# Mutating a nanobody against 7,8-dihydroneopterin aldolase

The target is 7,8-dihydroneopterin aldolase from Bacteroidota.

Target sequence: MENRITINDIRSYAFHGCMAEEEKTGAFFRTDVEMETDFRQAAENDDISGTVNYAAVYGIVQAEMKIRSRLIENVAYRIFVSIKKTFPQIKHLRIRVAKLNPPMDGNVGSAAVEIND

Starting nanobody, numbered sequentially along the chain: QVQLQESGGGLVQAGGSLRLSCAASGHTDSIKAVGWFRQAPGKEREFVGAILWIVGYASYADSVKDRFTISRDNAKNTVYLEMNNLKPEDTAVYYCAAGVSGNAWWPREGEYNYWGQGTQVTVSS

The two are predicted to dock like this:
């Protein structure tokens, strides 16, 4: 049985990018988080100790997004590491970070990176 | 394995401010969240707020929101509770607690593995 918790469509305004202009003019980002963890006992007993607090995961994402990176890969990696360290019970973690309407590609809806373990 | 020591308690007049410290020692790499709780005489211990260790994201009980701030100094393995605009109702023994999972960020005592001895805060009217 695969048990998953997802947090979809986390929106952030942030300043990630390699261009100097991106330090001053930010972009909108979408982050999606998917976590596999065994929460069967938490679900049966209505007990938080057997699951992952998705409000805390949201907080990690937003805190890391506030720290500027030149590469989307770097912010995605920091989010991934921080979540894994904070919630060692996560068996598999997928993080997707997308820069929406990237400023150099007027014909591109988003550019995204994804990290899976 | 983890030891916690609160400090900074004392007597303060209503409207005043106080800063509590929670110094962690021992196996501090295992800490994922630190919470603050308080217990007034004759009452059950109640959640005040908590902070995620690695990123510094904090949450607060509604009764102290906008008056209390939790911060961290990971170089000193210390978490702070800055209390402003104190009221007589804030009089209590304040405890810090540490959890080895981010679930400790939740406002339940059972999620916290290590507890300090407490420090008394008294707010006079």
């Amino acid at each position: 049985m695969e048990n998953r918790i997802t947090i979809n469509d986390i929106r952030s305004y942030a300043f990630h990018g390699c261009m100097a202009e991106e330090e001053k003019t930010g972009a909108f980002f979408r982050t999606d988080v998917e976590m596999e963890t065994d929460f069967r006992q938490a679900a049966e007993n209505d007990d938080i100790s057997g699951t992952v607090n998705y409000a805390a995961v949201y907080g990690i994402v937003q805190a890391e997004m506030k720290i500027r990176s030149r590469l989307i890969e770097n912010v995605a990696y920091r989010i991934f590491v921080s979540i894994k360290k904070t919630f060692p019970q996560i068996k598999h973690l997928r993080i997707r970070v997308a820069k929406l309407n990237p400023p150099m590609d007027g014909n591109v809806g988003s550019a995204a990176v994804e990290i899976n373990d | 394995q983890v030891q916690l020591q609160e400090s900074g308690g004392g007597l303060v007049q209503a409207g005043g401010s106080l800063r509590l410290s929670c110094a962690a020692s021992g196996h501090t790499d295992s800490i994922k969240a630190v919470g603050w709780f308080r217990q007034a005489p004759g009452k059950e211990r109640e959640f005040v707020g908590a902070i995620l260790w690695i990123v510094g994201y904090a949450s607060y009980a509604d009764s102290v929101k906008d008056r209390f701030t939790i911060s961290r100094d990971n170089a000193k393995n210390t978490v702070y509770l800055e209390m402003n605009n104190l009221k007589p109702e804030d009089t209590a023994v304040y405890y810090c607690a540490a959890g080895v999972s981010g679930n400790a960020w939740w406002p339940r005592e059972g999620e916290y593995n290590y507890w300090g001895q407490g420090t008394q805060v008294t707010v006079s009217s």

However plausible they seem, all structures and binding effects here are predictions, not measurements.

## Round 1: L52A+Y57A+S101D+W105L

In the starting design, the first reference, CDR2 residues L52 and Y57 lay against target A56/I60 and G59, respectively. In CDR3, S101 grazed target T86, F87 and Q89, while W105 covered target A55 and A56.

The mutations were predicted to destabilize the complex severely, and no reliable pose emerged. Shrinking these hydrophobic side chains probably left a target helix poorly covered.

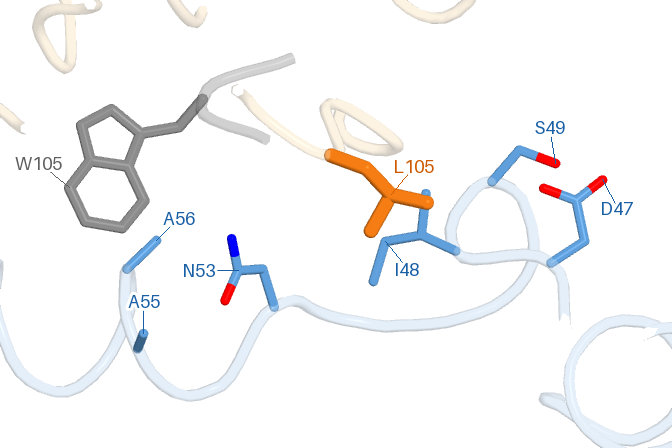
W105L overlaid on the reference pose near target N53, A55 and A56, with the old side chain gray, the new one orange and target residues blue. The close-ups each come from a single predicted structure, whose polar contacts are dashed; the text counts only contacts that most of the models share.

## Round 2: V55F+Y57N

In CDR2, V55 rested on target I60, A63 and E64, and Y57 on target G59.

Applied to the reference, the pair strongly disfavored predicted binding. The model could not place the variant with confidence. Phenylalanine may have crowded the helix, or polar asparagine may have covered the glycine poorly.

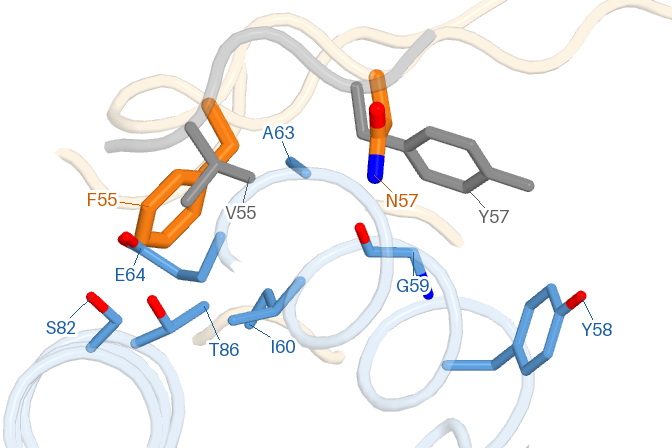
V55F+Y57N beside target G59, I60, A63 and E64.

## Round 3: K32G+L52E+W106Y

CDR1 residue K32 hydrogen-bonded to the target's K85 backbone and leaned on K85 and T86. L52 met target A56 and I60, and CDR3 residue W106 met target I48 and N53.

Predicted binding was far worse than the reference's, with no trustworthy pose. Glycine cannot supply lysine's side-chain hydrogen bond, and glutamate would bring charge to a nonpolar patch.

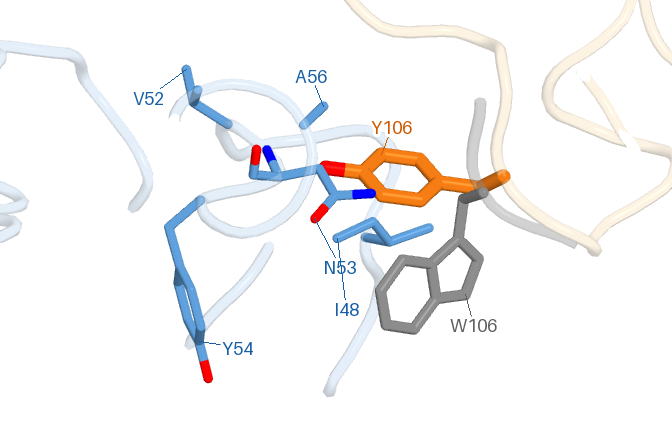
W106Y overlaid on the reference pose near target I48 and N53.

## Round 4: K32T+Y57W+N103Y+W106F

N103 in CDR3 hydrogen-bonded to the backbone of target I48, T51 and N53. K32 engaged target K85 and T86, Y57 target G59, and W106 target I48 and N53.

This set greatly destabilized the modelled complex, leaving its arrangement uncertain. Tyrosine probably could not reproduce asparagine's compact hydrogen bonding, and threonine may have been too short to reach target K85.

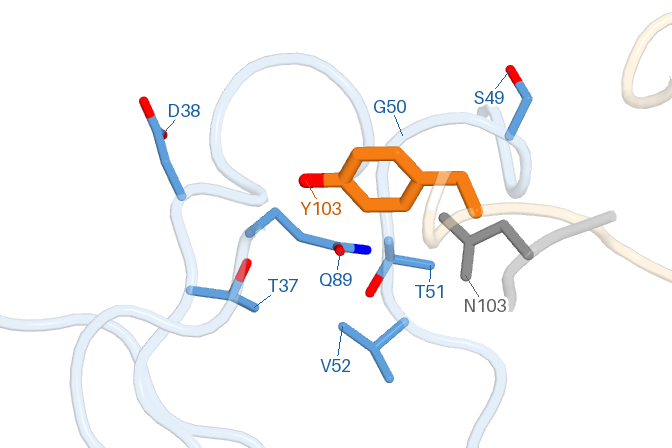
N103Y near target S49, T51 and V52.

## Round 5: K32R+I54V+Y57L+S101N

K32 bonded to the target's K85 backbone, CDR2 residue I54 sat against target S82 and K85, and Y57 covered target G59. S101 only brushed target T86, F87 and Q89.

The combination favored predicted binding and became the reference. R32, V54 and L57 preserved their predecessors' contacts, while N101 settled against target Q89. That added contact may have helped, although L52 lost target A56, and V55 lost target A63 and E64.

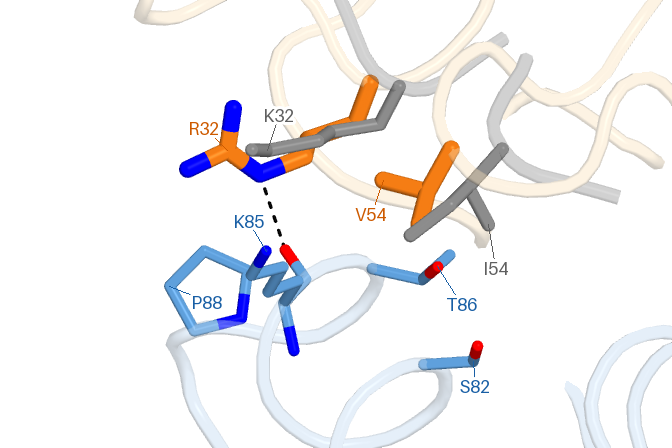
K32R+I54V beside target S82, K85 and T86.

## Round 6: A58P+V100T

A58 in CDR2 had no lasting target contact, and V100 in CDR3 skimmed target P88.

Computed binding was better than the reference's, so both mutations were kept. P58 stayed clear of the target and T100 still only skimmed P88, so contacts did not explain the gain. Proline might have stiffened CDR2.

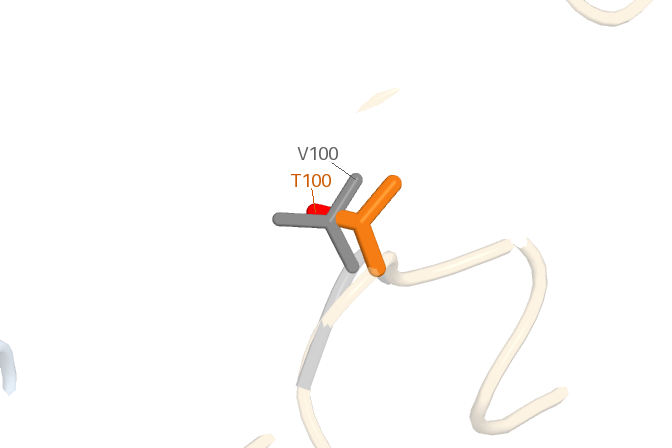
V100T, with no target residue close enough to draw.

## Round 7: N101R+N103H

N101 now hydrogen-bonded to target Q89. N103 bonded to the backbone of target I48, T51 and N53 and touched V52.

The pair was predicted to destabilize the complex sharply, and no dependable pose was found. Both replacements can form hydrogen bonds, but their size and geometry probably fitted these loops less well than asparagine's.

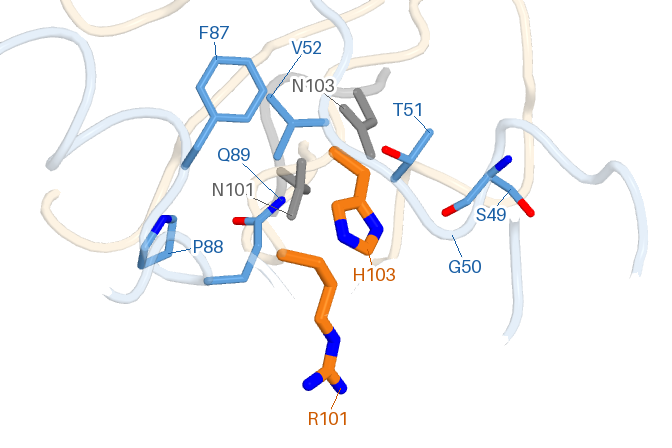
N101R+N103H near target T51, V52 and Q89.

## Round 8: L57N+R108E

L57 covered target G59. R108 in CDR3, originally salt-bridged to target D47, now lay against target I48.

These mutations heavily disfavored computed binding. N57 only grazed target G59 and I60, and E108 scarcely reached I48, although V55 regained target A63 and E64. Poorer cover over the glycine, or added negative charge near target D47, could account for the loss.

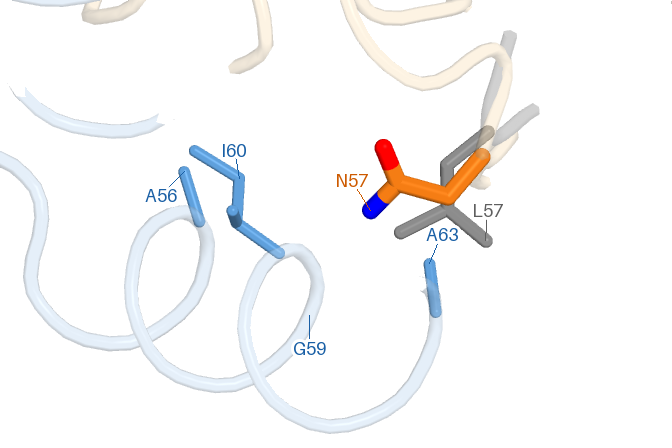
L57N beside target G59 and I60.

## Round 9: W106G+R108A+Y112F

Within CDR3, W106 rested on target I48 and N53, and R108 on target I48. Y112 had no persistent target contact.

Predicted binding surpassed that of the reference, which this variant replaced. G106 and F112 made no steady contact, and A108 hardly met target I48. E111 gained a hydrogen bond to the target's S49 backbone, N101 exchanged its bond to target Q89 for packing, and R32 stopped packing against target K85. Removing bulk perhaps let CDR3 settle more comfortably.

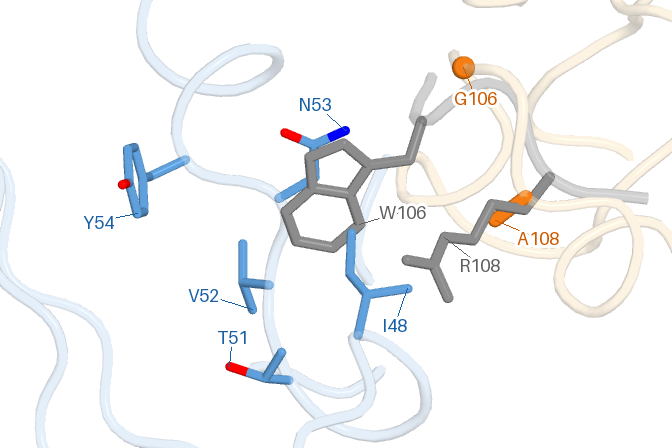
W106G+R108A near target I48 and N53.

## Round 10: V54T+G102D+A108L

V54 sat against target S82 and K85, and A108 brushed target I48. G102 in CDR3 shared a backbone-to-backbone hydrogen bond with target T86.

The modelled complex was greatly destabilized and could not be posed reliably. Glycine permits close backbone approach, which aspartate may have obstructed, though the other mutations could also have contributed.

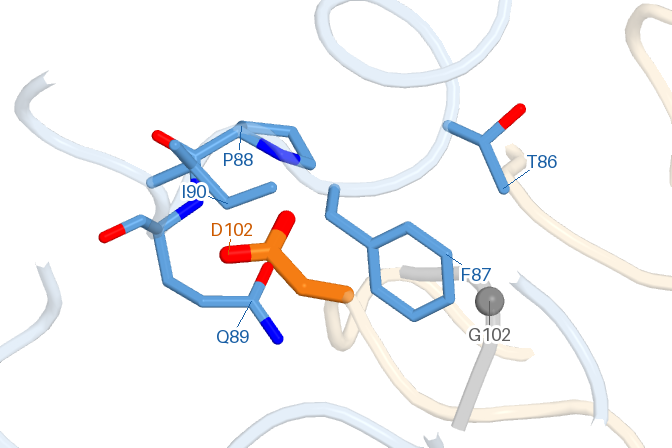
G102D overlaid on the reference pose near target T86, F87 and P88.

## Round 11: L52M+V54I+V55L+E111D

L52 and V55 both touched target I60, and V54 touched target S82 and K85. E111 in CDR3 lay against target I48 and S49, bonding to the S49 backbone despite the like charge of target D47 nearby.

The set strongly disfavored predicted binding. M52 added target A56, L55 added target S82, and N103 gained a backbone hydrogen bond to target N53. However, I54 lost S82, and D111 kept only its packing on S49. The shorter acid may have fallen short, or the larger CDR2 residues may have fitted awkwardly together.

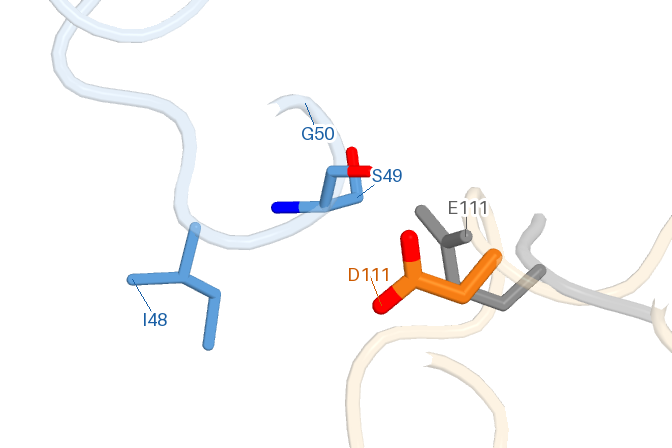
E111D beside target I48 and S49.

## Round 12: L57K+N103D

L57 covered target G59, while N103 bonded to the backbone of target I48, T51 and N53.

Computed binding fell far below the reference's, without a credible pose. Aspartate resembles asparagine in shape but cannot donate its side-chain hydrogen bonds to backbone carbonyls. Lysine also put charge where leucine had supplied nonpolar cover.

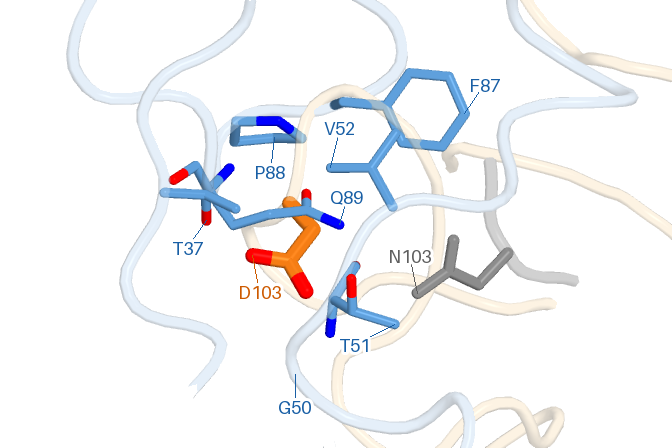
L57K+N103D at position 103, overlaid on the reference pose near target T51 and V52.

## Round 13: W53L+L57V

In CDR2, W53 made no sustained target contact, and L57 rested on target G59.

The pair was predicted to stabilize the complex and was carried forward. L53 remained out of contact and V57 still covered G59. The contacts offered no explanation, but a small branched side chain evidently sufficed over the glycine.

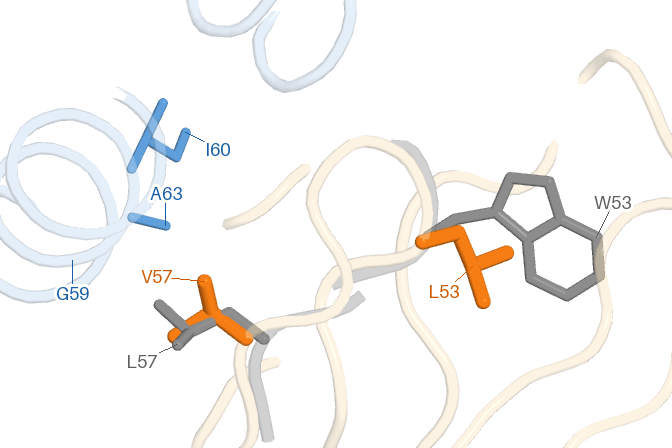
W53L+L57V near target G59, I60 and A63.

## Round 14: L52V+V55G

L52 lay against target A56 and I60, and V55 against target I60 and E64.

Together these mutations greatly disfavored modelled binding. V52 only brushed target A56 and T86, G55 only brushed target A63, and N101 lost target Q89. Neither shortened residue reached target I60, suggesting that covering this hydrophobic side chain mattered.

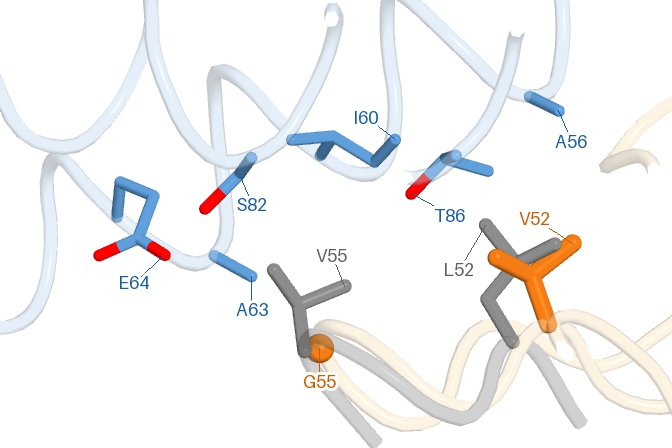
L52V+V55G beside target A56, I60 and A63.

## Round 15: V57N+N101D+G102D+N103R

V57 touched target G59 and N101 target Q89. G102 bonded to the backbone of target T86, and N103 to that of T51 and N53.

Predicted binding was much worse than the reference's, and the pose was unresolved. Charging this stretch of CDR3 probably disrupted its backbone recognition, and V57N may have compounded the damage.

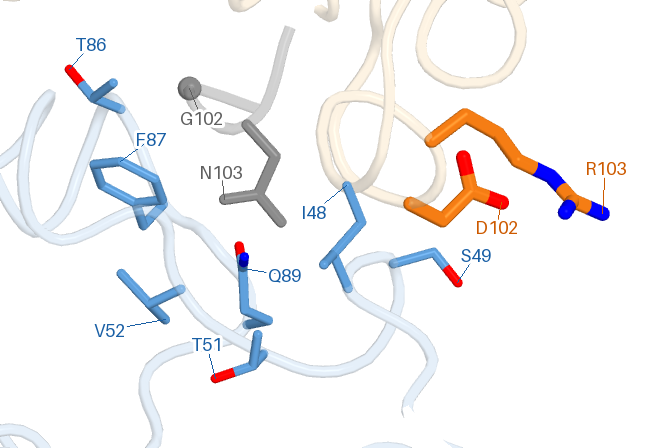
G102D+N103R overlaid on the reference pose near target T51, V52 and T86.

## Round 16: R32K+A108S+G110S+E111S

R32 bonded to the target's K85 backbone and touched T86. In CDR3, A108 grazed target I48, G110 had no steady contact, and E111 rested on target S49.

The predicted stability of the complex was essentially unchanged, so the reference stayed. K32 kept the hydrogen bond and added packing on target K85, and N101 reached target F87. The serines only skimmed target I48 or S49. Small gains and losses may have cancelled.

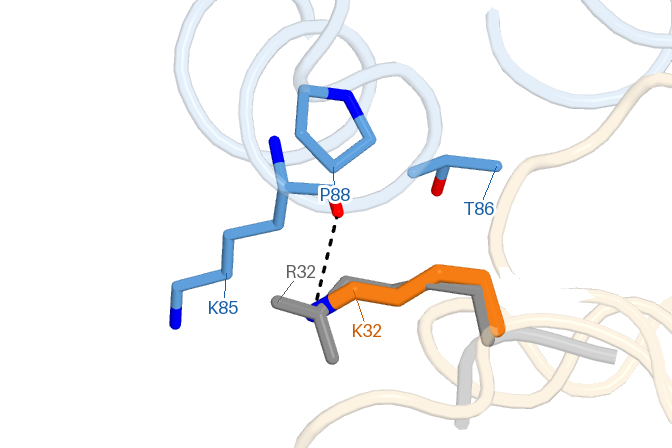
R32K beside target K85, T86 and P88.

## What the predictions favor

The best design came from round 13, with a confidently modelled interface and far better predicted binding than the start. It carried K32R+W53L+I54V+Y57V+A58P+V100T+S101N+W106G+R108A+Y112F.

Final sequence: QVQLQESGGGLVQAGGSLRLSCAASGHTDSIRAVGWFRQAPGKEREFVGAILLVVGVPSYADSVKDRFTISRDNAKNTVYLEMNNLKPEDTAVYYCAAGTNGNAWGPAEGEFNYWGQGTQVTVSS

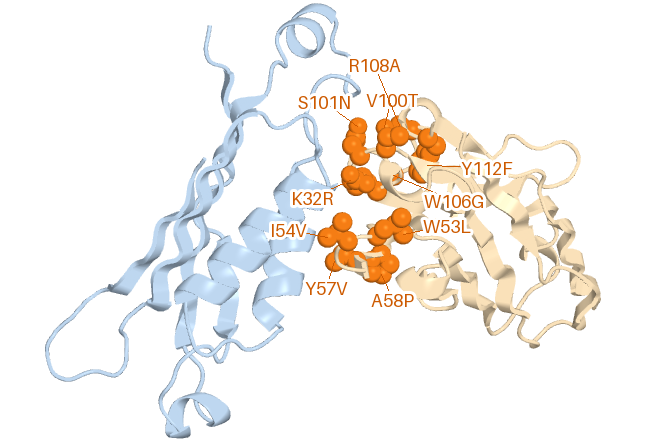
The whole final complex, with the target pale blue, the binder pale orange and side chains that differ from the start as orange spheres.

Mutations always came in groups, so individual preferences remain inferences. On the target's helices, the predictions favored nonpolar cover: binder L52 and V55 around target I60, V54 against target S82 and K85, valine or leucine at 57 over target G59, and W105 over target A55 and A56.

Elsewhere they favored hydrogen bonds to the target's backbone: arginine or lysine at binder position 32 for target K85, G102 for target T86, and N103 for target T51 and N53. Binder N101 added contact with target Q89, while large side chains at 106 and 108 appeared dispensable.

The changes to avoid, by these predictions, were shrinking binder residues 52 and 55, enlarging 55, placing asparagine or lysine at 57, charging 52 or 101, and replacing G102 or N103.